# Design review of an antibody Fv against a Dabb family protein

The target is a Dabb family protein from Balneolales.

Target sequence: MILHSVFFYLKKDAPENTAEEMQKDIKEKLSKIDSVKTIWAGPPEGIDRDVVDNDYTMSLHAQFEDLAALQRYQSDPLHVAFVEKYKPAFQEIRVFDTRIS

Starting Fv, numbered sequentially along each chain: VH: EVQLVESGGGLIQPGGSLRLSCSASEFSFNVQYRTWVRQAPGKGLEWVSIIWKKGSTSYADSVKGRFSISRDDSRNTLYLQMNSLRAEDTAVYYCARFDYISYDEDGVTYNTIWGQGTMVTVSS VL: QSALTQPPSASGSPGQSVTISCTGTRSDIGGLSTVSWYQQHPGKAPKLIISEVSKRPSGVPARFSGSKSGNRASLTVSGLQTEDEADYYCSSFDLDLGLFVFGTGTKVTVL

In silico complex, binder last:
């Protein structure tokens, strides 16, 4: 099983409500994709420690059965349209794919 | 070869209801989503509704609240319940099924299967 | 107003190339990265000929090719043959609606 974690660092000049719209679309649209076992999104908690990265704007966390399931998610029209809608606002994206037993 | 066969079309008065069925000849574990598309006589194509494998649904604004897509996977059958029918719903209704085949750097490949359509006429 | 606009018609002689445009008219239709092209002969169901801008499904002749730039997608039919006379529709995914939408359609005539 794969935990797919994505941390979005939005441009400072992104429209003001972009993060809230992203969170809504992740929860309501990306959740429809067949191969997604679980999915959730949220901003940083803001814990003040040197090792905590609070600089991202929004994060996405989804579980997949295997690599093929992750690939079906990435190719789904919902996912492709999501990326297309928000890509102009992305300054940086960091992706972590974790094997969970 | 997978075949889709629509049924349940016909003549109905405005305000009436019909249920369309779309039977598939073969089951597939690779079904990604199923759709209804309509085409009014002499007009273009319109996506009506989609149901994803997990059962989530979406509708065109023109039918939202009146039409309901559903499925019975044990019978390999897709349904469209059409309520509060209007003259502008007059069309040939097609079902289509998109089966996942593969993914590569150029995108996804589907096996796409279409039925031959069923005519719905809404007239007094 | 349609989210995707196509010319109503296009024509060419056998062996020539025909290019059909598909223009997004609303910002919420995206950058056309989900654009697909469908061919429809009279009295028949539509057939998918291009998916995701440029990918040809198995069995679609190589003379069909697709591309995009900005809010405009294009289908090119090179080496035009008489069986290519049909209606052609682009389609793209509307994220806010959660459904595909069709373009206005283009009738291709082989002269």
């Amino acid at each position: 099983m794969i935990l797919h974690s994505v941390f979005f660092y939005l441009k400072k000049d992104a429209p003001e409500n972009t993060a809230e719209e992203m969170q809504k679309d992740i929860k309501e649209k990306l959740s429809k994709i067949d191969s997604v076992k679980t999915i959730w999104a949220g901003p940083p908690e803001g814990i003040d420690r040197d090792v905590v990265d609070n600089d991202y704007t929004m994060s996405l966390h989804a579980q997949f059965e295997d690599l093929a399931a992750l690939q079906r998610y990435q190719s789904d029209p919902l996912h492709v349209a999501f990326v297309e809608k928000y890509k102009p606002a992305f300054q940086e994206i960091r992706v972590f794919d974790t094997r969970i037993s | 070869e997978v075949q889709l066969v629509e049924s349940g079309g016909g003549l109905i008065q405005p305000g009436g209801s019909l249920r369309l069925s779309c039977s598939a000849s073969e089951f597939s574990f690779n079904v990604q989503y199923r759709t209804w598309v309509r085409q009014a006589p002499g007009k273009g194509l319109e996506w009506v509704s989609i149901i994803w494998k997990k059962g989530s649904t979406s509708y065109a604004d023109s039918v939202k609240g009146r039409f309901s897509i559903s499925r019975d996977d044990s019978r390999n059958t897709l349904y469209l319940q059409m309520n509060s029918l209007r003259a502008e719903d007059t069309a040939v209704y097609y079902c289509a099924r998109f089966d996942y085949i593969s993914y590569d750097e150029d995108g996804v490949t589907y096996n796409t299967i279409w039925g031959q359509g069923t005519m719905v006429t809404v007239s007094s | 107003q349609s989210a995707l606009t196509q010319p109503p018609s296009a024509s060419g002689s056998p062996g020539q190339s025909v290019t059909i445009s598909c223009t997004g008219t609303r910002s919420d239709i995206g950058g056309l990265s989900t654009v697909s092209w469908y061919q429809q002969h009279p009295g028949k169901a539509p057939k998918l000929i291009i998916s995701e801008v440029s990918k040809r499904p198995s069995g679609v002749p190589a003379r069909f090719s697709g591309s995009k730039s900005g809010n405009r997608a294009s289908l090119t039919v090179s080496g035009l043959q008489t069986e290519d006379e049909a209606d052609y529709y682009c389609s793209s995914f509307d994220l806010d609606l959660g459904l595909f939408v069709f373009g206005t359609g283009t009738k291709v005539t082989v002269l």

All structures and binding changes described here are computed predictions, not observations.

Trial 1. Heavy K54D replaces a CDR-H2 lysine that hydrogen-bonds to the backbone of target Ser31, Ile33 and Val36 and lies against Ile33 and Asp34. Given K54D, the model would expect greatly diminished binding. The variant cannot be placed reliably on the target. Aspartate probably fails because it cannot donate hydrogen bonds to backbone carbonyls and brings negative charge near target Asp34.

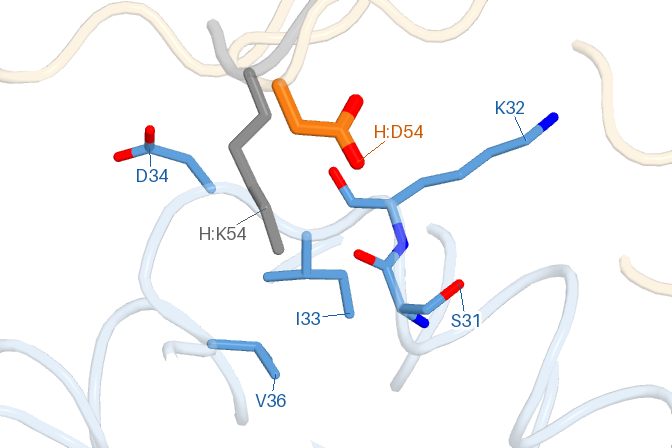
Heavy K54D laid onto the earlier pose beside target Ser31 to Asp34 and Val36, with the old side chain gray, the new one orange and target residues blue. Each close-up shows one of several predicted models, with close polar atoms joined by dashes; the text follows the consensus of the predictions, so the two can differ.

Trial 2. Heavy T112V alters a CDR-H3 residue with no steady target contact. In this binder, T112V boosts predicted binding, and the variant becomes the current lead. Valine makes no steady contact either, but heavy Lys53 gains a salt bridge with target Asp34 and heavy Thr109 meets target Ser75. The benefit seems indirect, perhaps because exchanging a hydroxyl for a methyl group settles the loop.

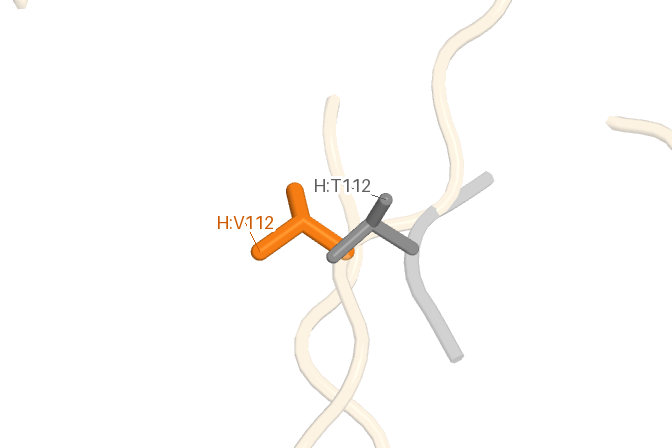
Heavy T112V, with no target residue near enough to draw.

Trial 3. Light F93Y adds a hydroxyl to a CDR-L3 ring that rests on target Pro77 and Leu78. Introduced into this binder, F93Y is computed to be roughly neutral for binding and is not kept. Tyrosine holds the same contacts, which suggests that the ring does the work. Elsewhere, polar contacts are traded: heavy Tyr33 gains a hydrogen bond to target Asp76, for example, while light Leu32 loses one to target Glu84.

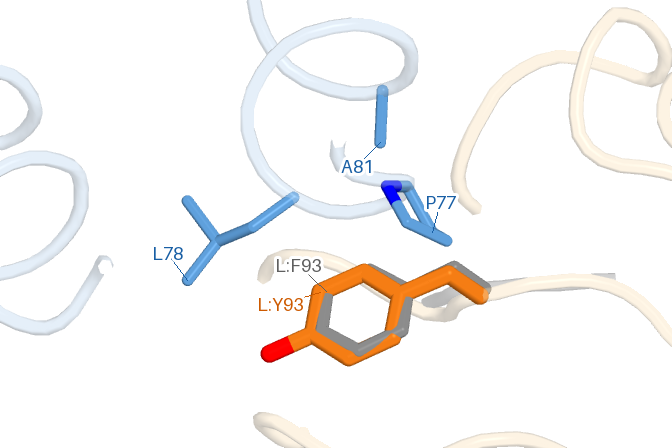
Light F93Y beside target Pro77, Leu78 and Ala81.

Trial 4. Heavy Y33H changes a CDR-H1 tyrosine that lies against target Pro77. What Y33H does to predicted binding is weaken it severely, and the current lead stands. No dependable bound arrangement emerges. Proline stacks well on aromatic faces, and the smaller, more polar histidine ring is probably a poor substitute.

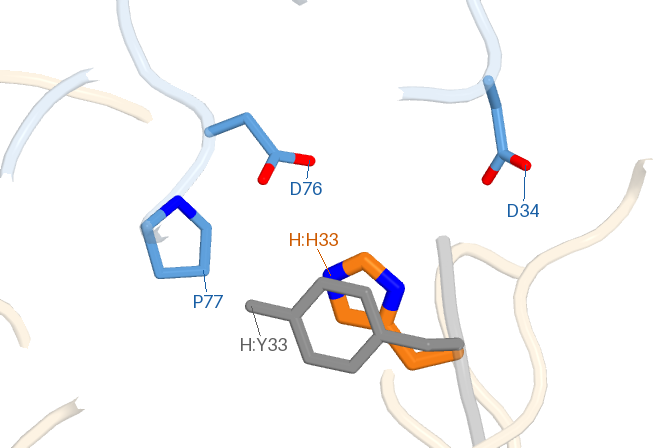
Heavy Y33H near target Asp34, Asp76 and Pro77.

Trial 5. Light D96Y replaces a CDR-L3 aspartate that forms a salt bridge with target Lys85 and a backbone hydrogen bond to Lys29, while sitting near the like charge of Asp25. It seems from the model that the D96Y variant binds far less strongly than the current lead. Its position on the target is uncertain. Any relief from repulsion may be outweighed by losing the salt bridge or by crowding from the ring.

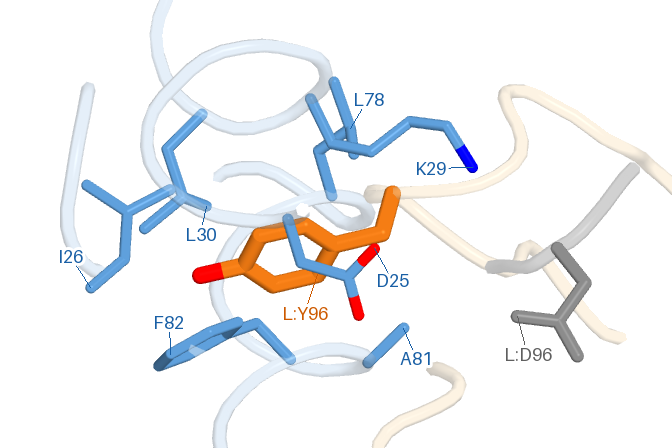
Light D96Y laid onto the earlier pose, with nearby target residues including Asp25, Lys29 and Phe82.

Trial 6. Heavy S56Q lengthens a CDR-H2 residue that touches target Lys32. Given S56Q, the model would expect diminished binding, so serine stays. Glutamine still touches Lys32 and heavy Tyr33 gains its bond to target Asp76, but both contacts that arrived with T112V disappear. The longer side chain may shift how the heavy chain sits.

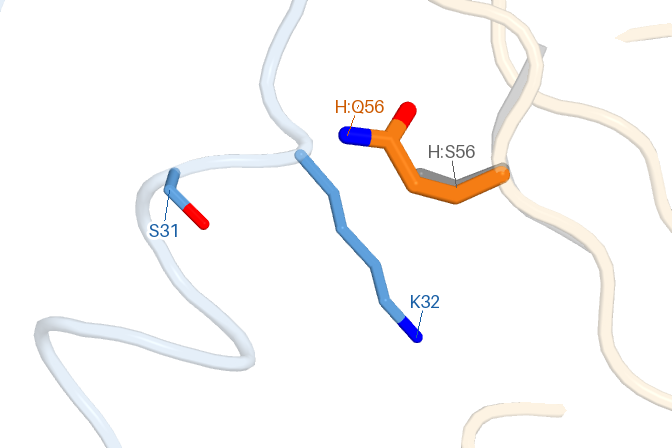
Heavy S56Q beside target Ser31 and Lys32.

Trial 7. Heavy Y103K replaces a CDR-H3 tyrosine that touches target Gln71. In this binder, Y103K does little to alter predicted binding and is not carried forward. Lysine finds no steady partner, so the tyrosine's contact appears dispensable.

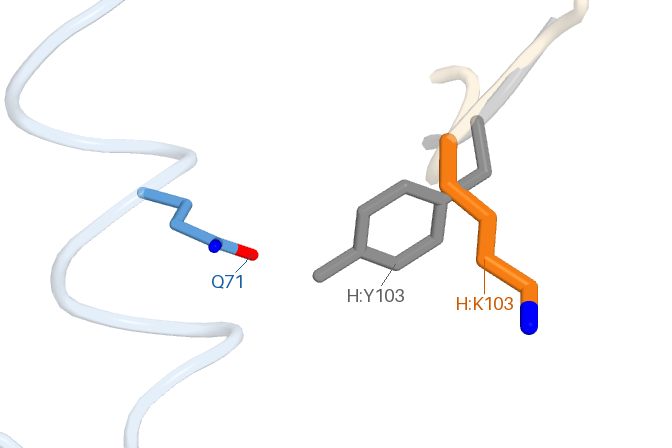
Heavy Y103K near target Gln71.

Trial 8. Light F93I puts a branched aliphatic side chain in place of the ring on target Pro77 and Leu78. Introduced into this binder, F93I is a predicted setback for binding and is dropped. Isoleucine reaches both residues, but heavy Tyr33 leaves Pro77 and the contacts gained with T112V vanish. New contacts with target Lys32 and Asp25 do not compensate. Since tyrosine is tolerated here, a flat ring probably helps organize the packing around the proline.

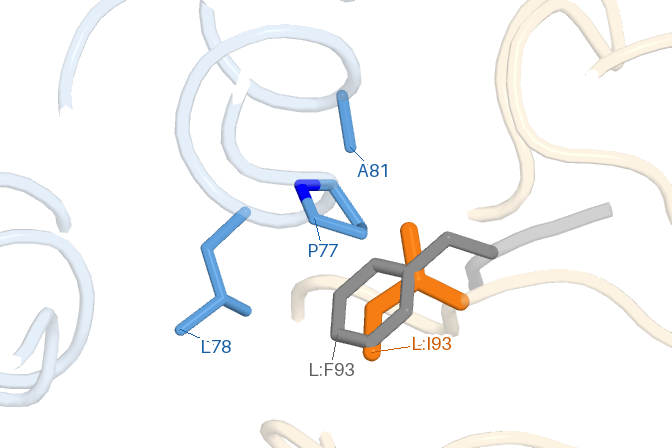
Light F93I beside target Pro77, Leu78 and Ala81.

Trial 9. Heavy Y33Q exchanges the tyrosine against target Pro77 for a flexible amide. What Y33Q does to binding, by prediction, is weaken it, so tyrosine stays. Glutamine hydrogen-bonds to target Asp76 but gives up the proline, and neighboring heavy Gln32 loses its own bond to Asp76. Together with Y33H, this suggests that a polar group cannot replace tyrosine's broad ring, although the contacts do not explain why histidine fares worse.

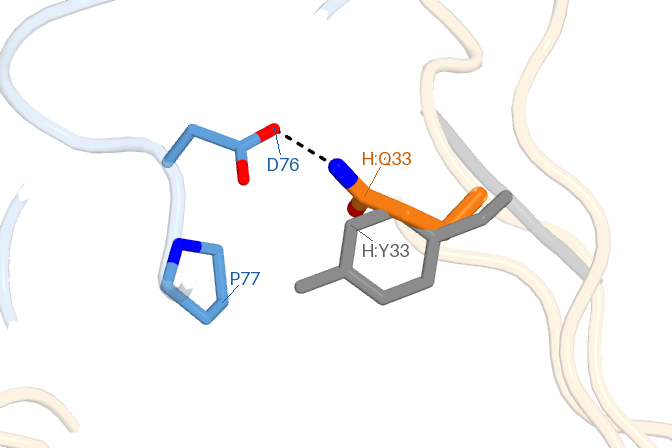
Heavy Y33Q beside target Asp76 and Pro77.

Trial 10. Light E52L replaces a CDR-L2 glutamate that only grazes target Ser75. The E52L variant seems, in the model, to bind more strongly than the current lead, and takes its place. Leucine settles against Ser75 as heavy Thr109 leaves it. Heavy Tyr33 bonds to target Asp76, the backbone of heavy Asp106 bonds to target Gln71, and heavy Val108 meets target Arg72. A nonpolar side chain is likely easier to bury here than a carboxylate, particularly with the target's Asp76 nearby.

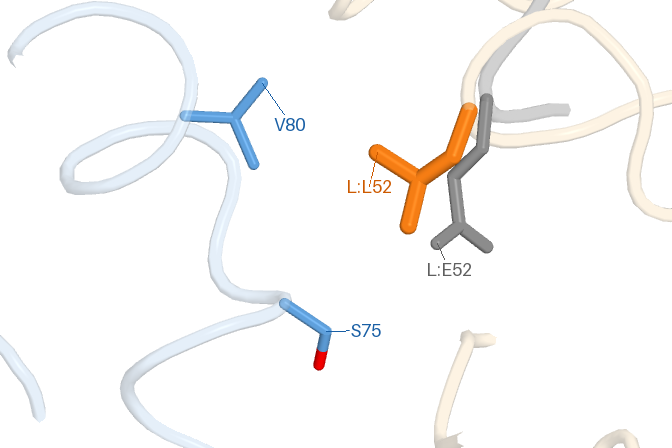
Light E52L beside target Ser75 and Val80.

Trial 11. Light F93I again replaces the ring on target Pro77 and Leu78, now with light Leu52 present. Given F93I, the model would expect greatly diminished binding, and phenylalanine stays. Isoleucine keeps the local contacts and heavy Ser58 bonds to target Lys32, but heavy Tyr33 again leaves Pro77, and light Leu52 leaves target Ser75. The repeated loss strengthens the inference that this ring supports contacts in both chains.

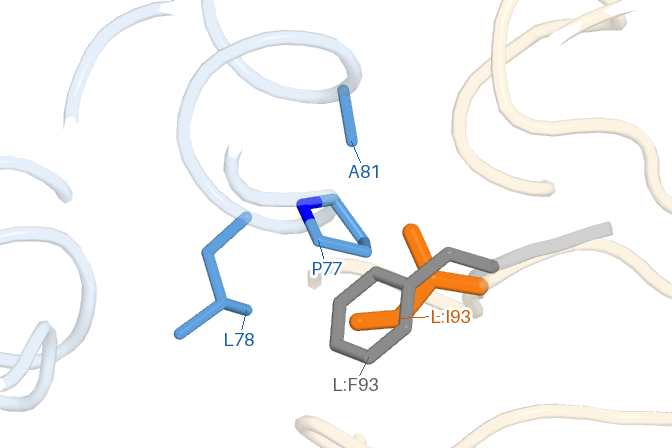
Light F93I in the Leu52 background, beside target Pro77, Leu78 and Ala81.

Trial 12. Light G31Y adds a ring at a CDR-L1 glycine in marginal contact with target Glu84. In this binder, G31Y leaves predicted binding about the same and is not kept. Tyrosine also just brushes Glu84, so the added bulk apparently finds room but no useful partner.

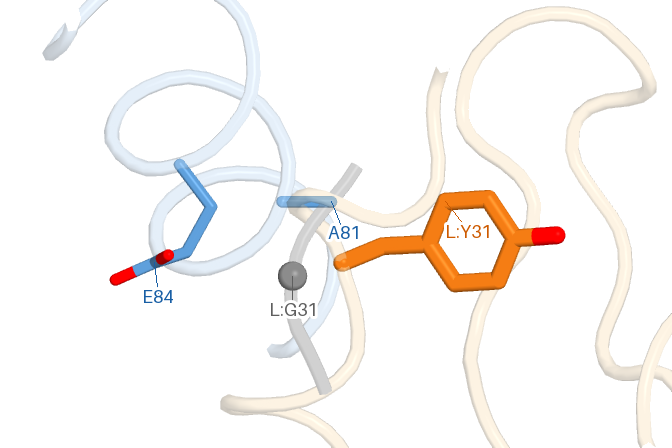
Light G31Y near target Ala81 and Glu84, with the old binder laid onto the new pose.

Trial 13. Light L52Y enlarges the leucine resting on target Ser75. Introduced into this binder, L52Y is a major setback for predicted binding, and leucine stays. Tyrosine hydrogen-bonds to the Ser75 backbone and CDR-H2 gains bonds to target Lys32 and Asp34. However, heavy Asp106, Val108 and Tyr110 lose their contacts with target Gln71, Arg72 and Pro77, respectively. The ring is probably too large and displaces CDR-H3, a cost the extra hydrogen bonds cannot repay.

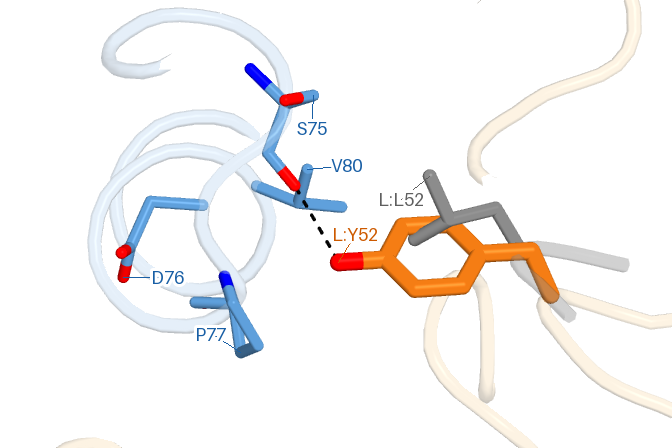
Light L52Y beside target Ser75, Asp76, Pro77 and Val80.

Trial 14. Light G30N changes another CDR-L1 glycine that skims target Glu84. What G30N does to computed binding is leave it about as is, so the current lead stands. Asparagine makes no steady contact, consistent with this stretch lying at the rim of the interface.

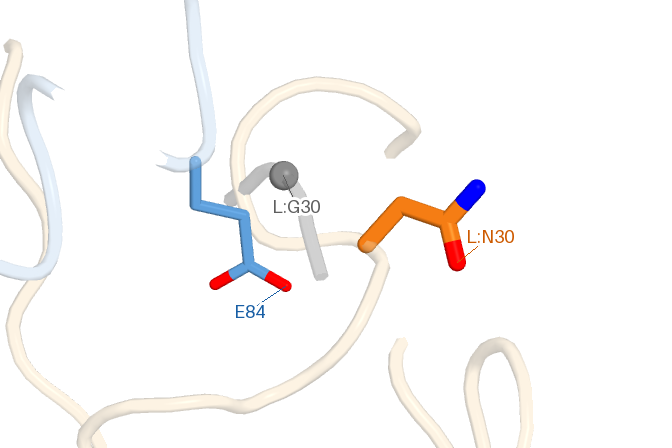
Light G30N near target Glu84.

Trial 15. Heavy Q32L replaces a CDR-H1 glutamine that hydrogen-bonds to target Asp76. It seems from the prediction that the Q32L variant binds less strongly than the current lead, and it is set aside. Leucine hardly reaches Asp76 and cannot donate a side-chain hydrogen bond, which likely leaves the carboxylate less well satisfied.

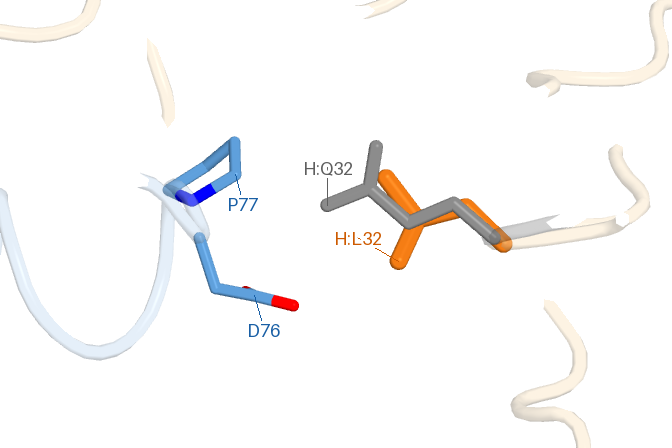
Heavy Q32L beside target Asp76 and Pro77.

Trial 16. Light L95Y replaces a CDR-L3 leucine that contacts target Lys29, Ala81, Phe82 and Lys85 and bonds to Lys29 through its backbone. Given L95Y, the model would expect improved binding, and the variant becomes the current lead. Tyrosine keeps those contacts, extends to target Leu78 and Asp25, and hydrogen-bonds to Asp25. It probably fills the space between the target's helices better, with its ring on nonpolar surface and its hydroxyl at an acid. The gain comes despite heavy Asp106 losing target Gln71 and light Thr34 losing target Ala81.

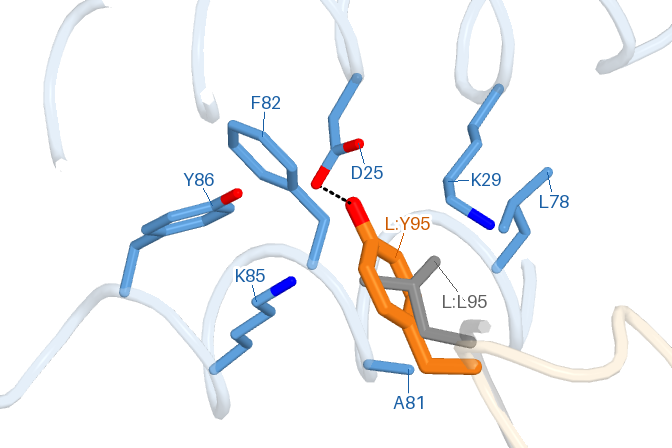
Light L95Y among target Asp25, Lys29, Leu78, Ala81, Phe82, Lys85 and Tyr86.

Trial 17. Heavy Y110G removes a CDR-H3 ring that lies against target Pro77. In this binder, Y110G sharply reduces predicted binding, so tyrosine stays. Glycine has no steady contact, light Thr34 loses Pro77, and heavy Tyr33 loses its bond to target Asp76. Heavy Trp52 trades target Lys32 for Pro77. The missing ring likely leaves a gap and a looser loop, which this rearrangement cannot repair.

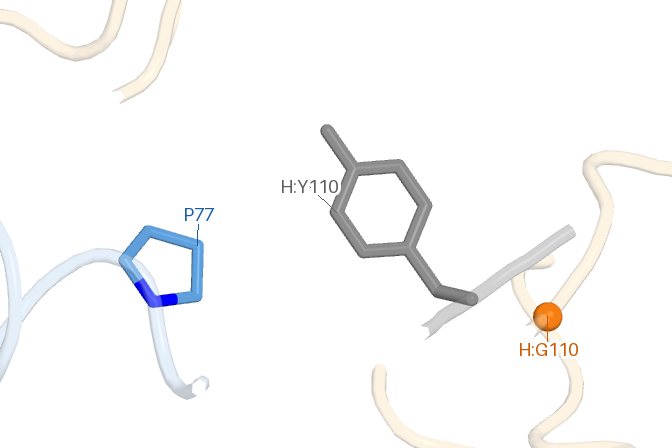
Heavy Y110G beside target Pro77.

The best design carries heavy T112V + light E52L + light L95Y. It is predicted to bind far better than the starting Fv, with a confidently modelled interface.

Final sequence: VH: EVQLVESGGGLIQPGGSLRLSCSASEFSFNVQYRTWVRQAPGKGLEWVSIIWKKGSTSYADSVKGRFSISRDDSRNTLYLQMNSLRAEDTAVYYCARFDYISYDEDGVTYNVIWGQGTMVTVSS VL: QSALTQPPSASGSPGQSVTISCTGTRSDIGGLSTVSWYQQHPGKAPKLIISLVSKRPSGVPARFSGSKSGNRASLTVSGLQTEDEADYYCSSFDYDLGLFVFGTGTKVTVL

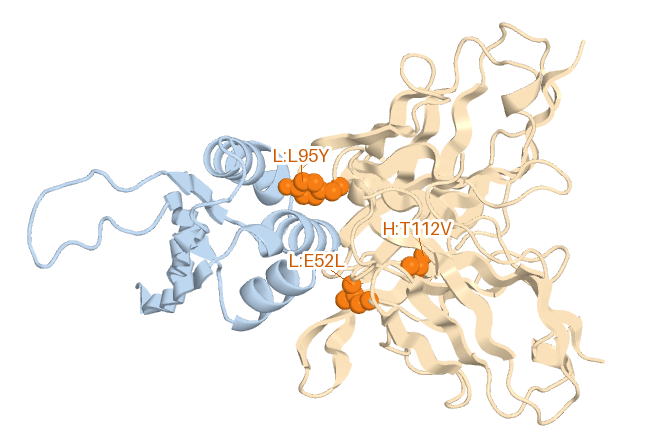
The final complex, with the target pale blue, the binder pale orange and side chains that differ from the start as orange spheres.

Against this target, the predictions favor aromatic rings around its Pro77. Heavy Tyr33, heavy Tyr110 and light Phe93 each resist losing their six-membered ring, and light Phe100 also contacts the proline, though it is untested. Beside this cluster, target Asp76 favors hydrogen-bond donors, supplied by heavy Gln32 and Tyr33. The backbone of target Ser31, Ile33 and Val36 favors the long, positive side chain of heavy Lys54.

Size needs to match the site. The predictions favor tyrosine at light 95, reaching between the target's helices to Asp25, but a medium nonpolar residue at light 52, against target Ser75. They prefer serine to glutamine at heavy 56, and valine to threonine at heavy 112, away from direct contact. Light 30, light 31 and heavy 103 tolerate the changes tried without a clear gain. The changes to avoid are an acid at heavy 54, tyrosine at light 52 or 96, leucine at heavy 32, and any that thin the aromatic cover on target Pro77.